Interviewer: What chemical problem does this site pose?

Designer: The target, a DUF952 domain-containing protein from Rhodohalobacter, offers greasy side chains among charged ones, beside an exposed strand edge. A binder has to cover the hydrocarbon while satisfying the polar groups. Structures and outcomes here are all computed, and none has been tested experimentally.

Interviewer: The target sequence is: MKSDLLFYVVSARKWPSLTIEGHFVPEELKEKGKISLVEPQQVNTYLNEHFSGRKNLFLLIIDITRMEKRPKKQDGHFILEHSIPVDAILDKIRLDSSKEGFFDIQIEQN

The starting nanobody, our first incumbent, is: QVQLQESGGGLVQAGGSLRLSCAASGSIIPLKLYGWYRQAPGKQREFVAISFGDIILYAGSVKGRFTISRDNAKNTVYLQMNSLEPEDTAVYYCNVPDDKGSYWGQGTQVTVSA

Co-folded model of the target and the binder:
Amino acid sequence: MKSDLLFYVVSARKWPSLTIEGHFVPEELKEKGKISLVEPQQVNTYLNEHFSGRKNLFLLIIDITRMEKRPKKQDGHFILEHSIPVDAILDKIRLDSSKEGFFDIQIEQN
Amino acid sequence: QVQLQESGGGLVQAGGSLRLSCAASGSIIPLKLYGWYRQAPGKQREFVAISFGDIILYAGSVKGRFTISRDNAKNTVYLQMNSLEPEDTAVYYCNVPDDKGSYWGQGTQVTVSA
């Protein structure tokens, strides 16, 4: 992937409680010691496989160039072993599935 | 501080087109991160199109019909809306996110009649 952007999905309701002193600390990090980040081209597949029918989600847009320790690709996935600085999160996009329960975000690369 | 002012909304028949503009003023920075959101009555605000530079995201509901662009010389962001449908009726907001939060315009009404 040529972009410095990776994505993560979290419940918008849970977001405030997972942000501590300028860092996002997802439950995955606490439970597994790592965070699996999503490449742009995989976002719809990931959403429909894991979040079908869900509403009130945030899609986090993460700029890895704003991190001291960047994620490493392991087994086809980008992995972080530390929390995400909020300054590296460019935006939080609220997502709801359609009335049919699907996500269909379109991504253009230039 | 950035101030955003949307314009170009109005009433249009289904199948018609509109171009929205968002003029930015205040602090002079290049517009690299910018987007359009919309809010219909009784609904939550939803994203329409967001540019992150090399990557542009569109909501599935507007794919192929809406195009986001910018003119850095005029410090202006655009949303070209084609093949409009009644479901596109909403107040459209320009947005520029940054590290400390987001800048939003006051919105421009788009109404699409059947």
């Amino acid at each position: 992937m040529k972009s410095d952007l990776l994505f993560y999905v979290v419940s918008a309701r849970k977001w405030p409680s997972l942000t501590i002193e300028g860092h996002f600390v997802p439950e995955e990090l606490k439970e597994k010691g790592k965070i699996s980040l999503v490449e742009p081209q995989q976002v719809n597949t990931y959403l429909n496989e894991h979040f079908s029918g869900r509403k009130n989600l945030f899609l986090l847009i993460i700029d890895i160039t704003r991190m001291e320790k960047r994620p490493k690709k392991q087994d086809g996935h980008f992995i972080l072993e530390h929390s995400i600085p909020v300054d590296a999160i460019l935006d939080k996009i609220r997502l709801d599935s359609s009335k049919e329960g699907f996500f269909d975000i379109q991504i253009e690369q230039n | 501080q950035v101030q955003l002012q949307e314009s170009g909304g109005g009433l249009v028949q289904a199948g018609g087109s509109l171009r929205l503009s968002c003029a930015a003023s205040g602090s002079i920075i290049p517009l690299k991160l910018y987007g359009w959101y919309r809010q219909a009555p009784g609904k939550q605000r939803e994203f329409v199109a967001i540019s992150f530079g090399d990557i542009i995201l569109y909501a599935g509901s507007v794919k192929g019909r809406f195009t986001i662009s910018r003119d850095n010389a005029k410090n202006t962001v655009y949303l070209q809306m084609n093949s409009l449908e009644p479901e596109d009726t909403a107040v459209y907001y320009c947005n520029v996110p940054d590290d400390k939060g987001s800048y939003w315009g006051q919105g421009t009404q788009v109404t699409v009649s059947a």

Numbering runs sequentially along each chain, with no antibody scheme. The first step changes L33→R in CDR1 and P97→M in CDR3. I'm tempted to drop it. Would I miss a better binder?

Designer: No, predicted binding declines. Position 33 trades packing on target L90 for a salt bridge with target D91, while 97 still only grazes L90. Binder K32 also ends up near target R66, a like charge. The new bridge apparently cannot cover the costs.

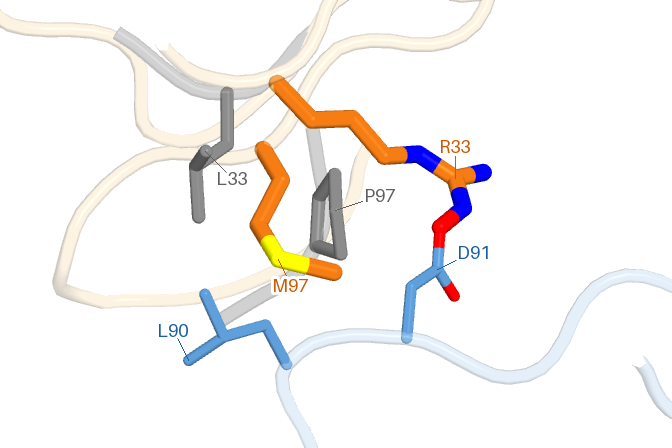
L33→R and P97→M near target L90 and D91, with old side chains gray, new ones orange and target residues blue. These views use one predicted model apiece and draw its polar contacts as dashes; some don't hold up in repeat predictions, and the text doesn't count them.

Interviewer: Would D54→I with Y58→F, both in CDR2, bind better or worse than the incumbent?

Designer: Worse, by prediction. Their backbone hydrogen bonds to target N110 and Q106 survive, but F58 packs only on E108, where tyrosine also covered Q106. That loss may matter, as may putting hydrocarbon at 54.

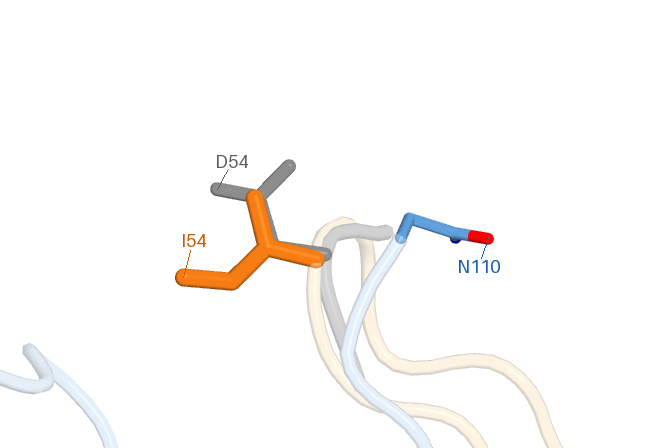
D54→I beside target N110.

Interviewer: Should I expect L33→F with F52→N to leave binding intact?

Designer: Expect a change for the worse. F33 extends its packing to target L5 and I61, but CDR2 position 52 gives up its hold on L5, I61, D91 and I93. Polar asparagine is probably a poor cover for that largely greasy patch.

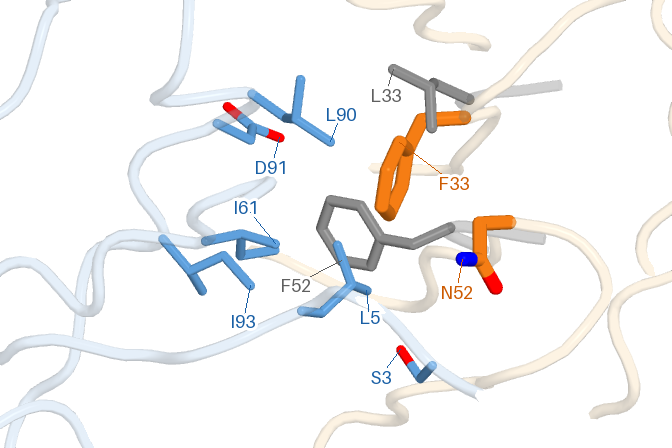
F52→N and L33→F with target L5, I61, L90, D91 and I93.

Interviewer: Is F52→L alone expected to keep, gain or lose binding?

Designer: It likely keeps it. Leucine still packs on target L5 and I61 while releasing D91 and I93, so the ring seems dispensable.

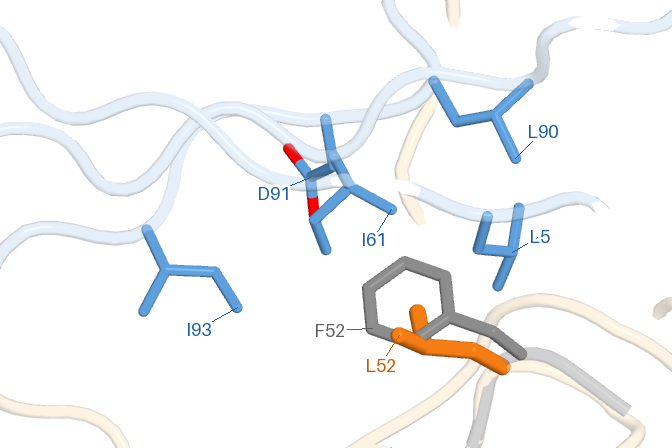
F52→L with target L5, I61, D91 and I93.

Interviewer: Tag I55→V with Y58→N in CDR2: better, worse or tie.

Designer: Worse, as modelled. Isoleucine packs on target S3, L5 and P40, whereas the shorter valine only brushes its neighbours. N58 keeps target Q106 but loses E108. Either loss of packing could be responsible.

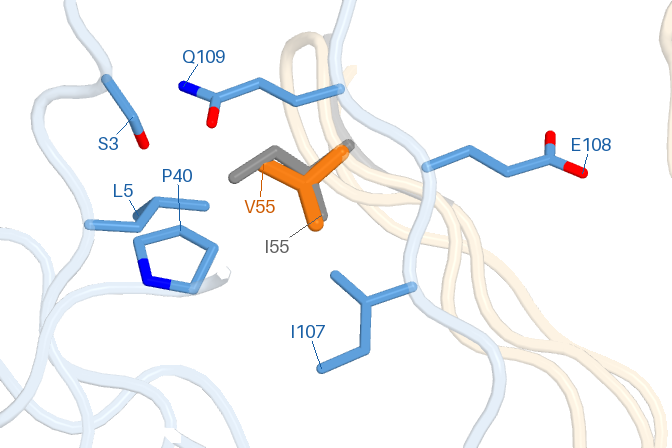
I55→V with target S3, L5 and P40.

Interviewer: Would dropping I56→H, also in CDR2, mean missing a better binder?

Designer: No, computed binding falls. The backbone bond to target E108 persists, while binder D54 gains packing on target N110 and binder F52 loses I93. Isoleucine may suit a strand better, but the contacts give no clear cause.

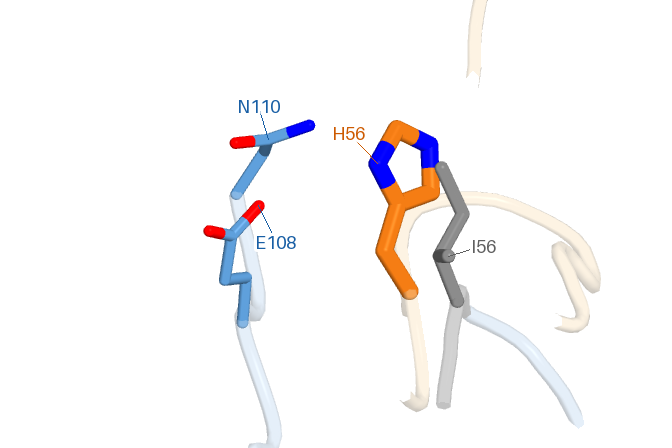
I56→H beside target E108 and N110.

Interviewer: How would G53→T with L57→T in CDR2 compare with the incumbent?

Designer: Far worse in the prediction, with no reliable placement on the target. Before, G53 skimmed target N110 and L57 packed on I105 and I107. Losing that hydrophobic contact is a plausible cause, though the changes aren't separated.

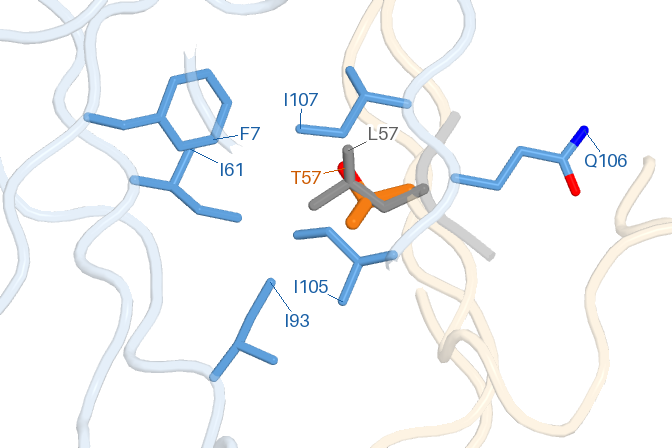
L57→T with target I105, Q106 and I107.

Interviewer: Does D54→G with Y58→L leave binding intact or change it?

Designer: It is predicted to weaken it. Both backbone bonds remain, but L58 loses packing on target Q106. Glycine may also loosen the loop. Every replacement of Y58 so far covers less than tyrosine, though each comes with another change.

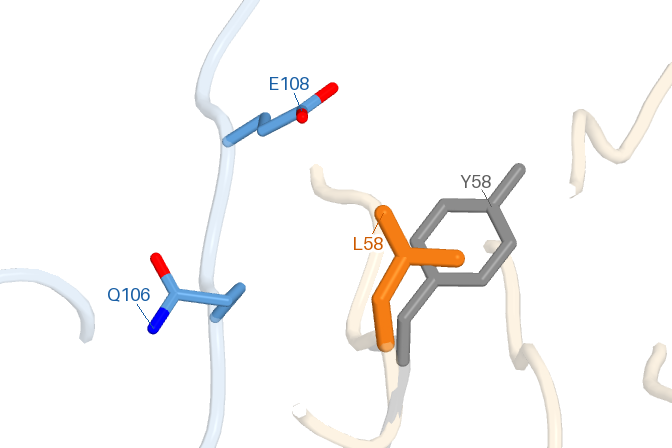
Y58→L with target Q106 and E108.

Interviewer: Should P97→L keep, gain or lose binding?

Designer: It is expected to keep it. Leucine packs on target L90, which proline hardly reached. Among other shifts, binder K32 approaches target R66, and that repulsion may offset the gain.

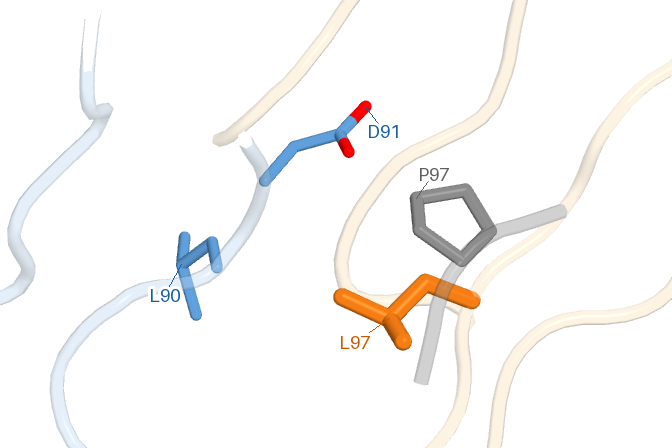
P97→L with target L90 and D91.

Interviewer: Better, worse or tie for I55→L with L57→R?

Designer: Much worse, as computed, and no trustworthy complex emerges. I suspect arginine, which puts a charge where leucine lay against target I105 and I107, but this pair can't establish that.

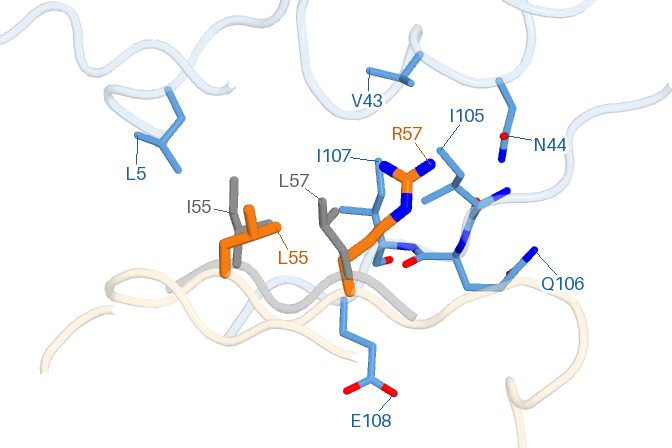
L57→R and I55→L laid onto the earlier design's pose, with target L5, I105 and I107.

Interviewer: I'm inclined to drop N95→L in CDR3. Would I be losing a better binder?

Designer: No, modelled binding declines. Asparagine has no lasting target contact, and leucine only grazes target D91. Binder F52 shifts from target I93 to F7, but that also happens in the P97→L tie, so the contacts don't explain this result.

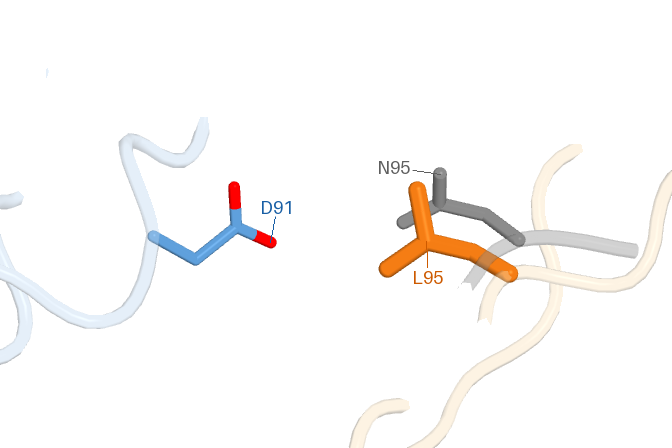
N95→L near target D91.

Interviewer: Would I55→T alone bind better or worse?

Designer: Far worse, the prediction says. Threonine hydrogen-bonds to target Q109 but gives up packing on S3, L5 and P40. As a lone change, it strongly suggests that 55 needs hydrophobic bulk more than a polar bond.

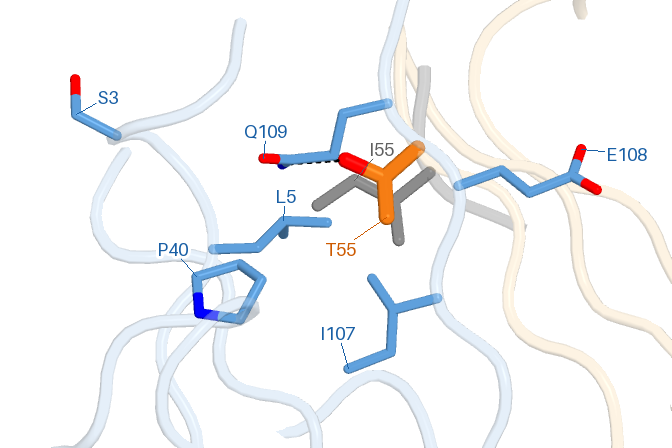
I55→T with target S3, L5, P40 and Q109.

Interviewer: Would F52→V leave binding intact or change it?

Designer: It improves predicted binding and becomes the incumbent. Valine holds target L5 and I61 and releases D91 and I93. Binder I55 now packs on target F7, and framework Q44 on target R94. Leucine holds the same patch and only ties, so perhaps the smaller, branched valine lets its neighbours settle closer.

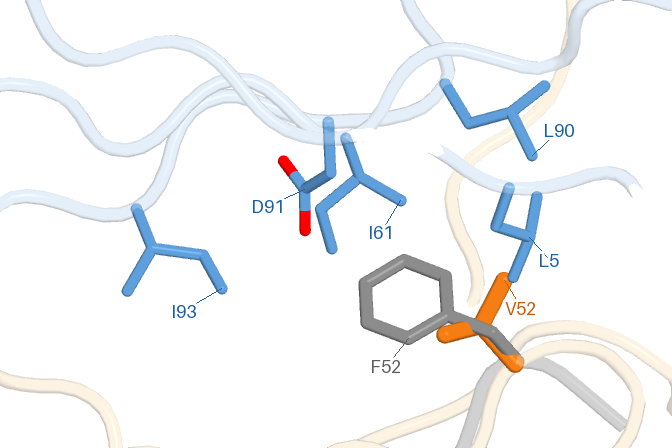
F52→V with target L5, I61, D91 and I93.

Interviewer: On that background, is G53→K with I55→L likely to keep, gain or lose binding?

Designer: Likely to gain, and both carry forward. Where glycine hardly met target L5, lysine packs on L5, D63 and L90, forms a salt bridge with D63 and bonds through its backbone to N110. L55 keeps target L5, F7 and P40 and adds M1, S3 and I107. Credit can't be divided, but leucine is evidently tolerated at 55, which points to L57→R in the earlier pairing.

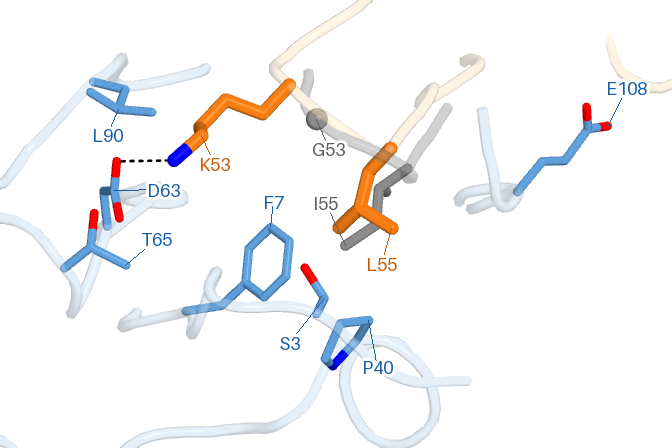
I55→L and G53→K with target S3, F7, P40, D63 and L90.

Interviewer: Tag D54→A with A59→Y, at the end of CDR2.

Designer: A predicted tie, so the incumbent stays. Alanine keeps the backbone bonds but loses the hydrogen bond and packing on target S3. Y59 packs on target D104 and I105 and bonds to the D96 backbone, while binder Y58 loses its packing on Q106. Gains and losses may cancel.

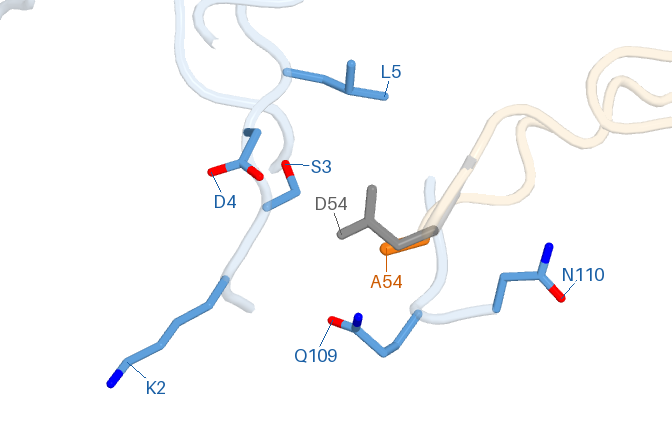
D54→A with target S3, Q109 and N110.

Interviewer: If I drop D54→Q with I56→Y, do I miss a better binder?

Designer: No, predicted binding is about the same. Q54 trades a hydrogen bond to target S3 for bonds to D4, and binder K53 also pairs with D4. Y56 adds a hydrogen bond to target N110, but binder L57 loses packing on I107. The extra polar bonds may merely replace bonds to water.

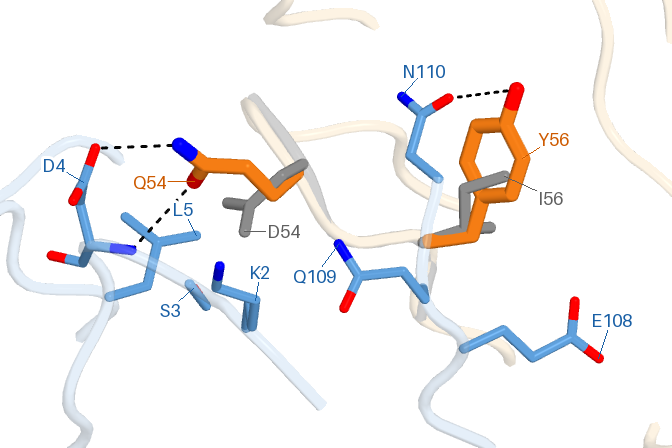
D54→Q and I56→Y with target S3, D4, E108 and N110.

Interviewer: Would L31→I with K32→L in CDR1 bind better or worse than the incumbent?

Designer: Better, by prediction, and both are kept. Position 31 has no stable target contact before or after, and L32 only brushes target R66 and L90. Binder L33 gains target D91 and binder L55 gains Q109, while V52 and K53 lose L90. Removing a positive charge near R66 may help, but the contacts are thin evidence and neither change is isolated.

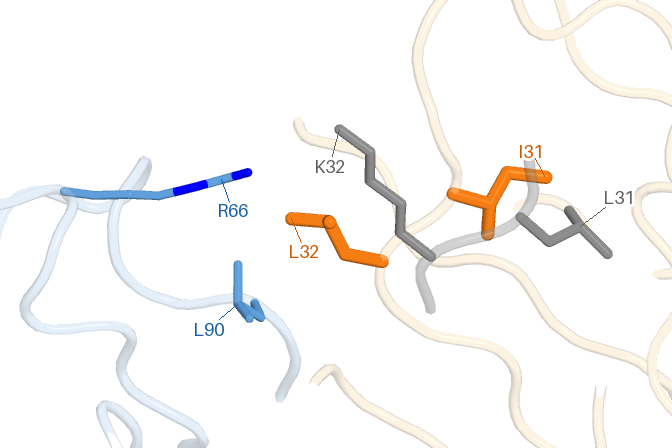
K32→L and L31→I near target R66 and L90.

Interviewer: Which design is best overall?

Designer: That one, carrying L31→I, K32→L, F52→V, G53→K and I55→L. It is predicted to bind far better than the start, with a confidently modelled interface.

Its sequence is: QVQLQESGGGLVQAGGSLRLSCAASGSIIPILLYGWYRQAPGKQREFVAISVKDLILYAGSVKGRFTISRDNAKNTVYLQMNSLEPEDTAVYYCNVPDDKGSYWGQGTQVTVSA

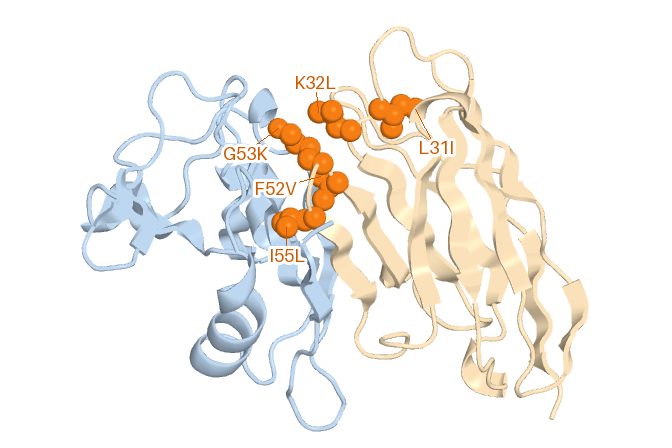
The final complex, with the target pale blue, the binder pale orange and side chains that differ from the start as orange spheres.

Interviewer: So what does this target want from a binder?

Designer: The predictions favor an interface carried by CDR2 and the adjoining framework. Binder 54, 56, 58 and 60 pair backbone to backbone with target N110, E108, Q106 and D104, while binder F47 and I50 cover target I93.

Around that, they favor a small hydrophobic residue at 52 against target L5 and I61, and a bulky aliphatic one at 55 against L5, F7 and P40. Paired changes support lysine at 53 facing target D63, leucine at 57 on I107, tyrosine at 58 over Q106 and E108, and leucine at 33 on L90, perhaps with an uncharged residue at 32. Position 54 appears more accommodating.

They disfavor polar replacements at 52, 55 and 57, histidine at 56 and leucine at 95. Above all, avoid buying a hydrogen bond or salt bridge at the price of hydrophobic packing.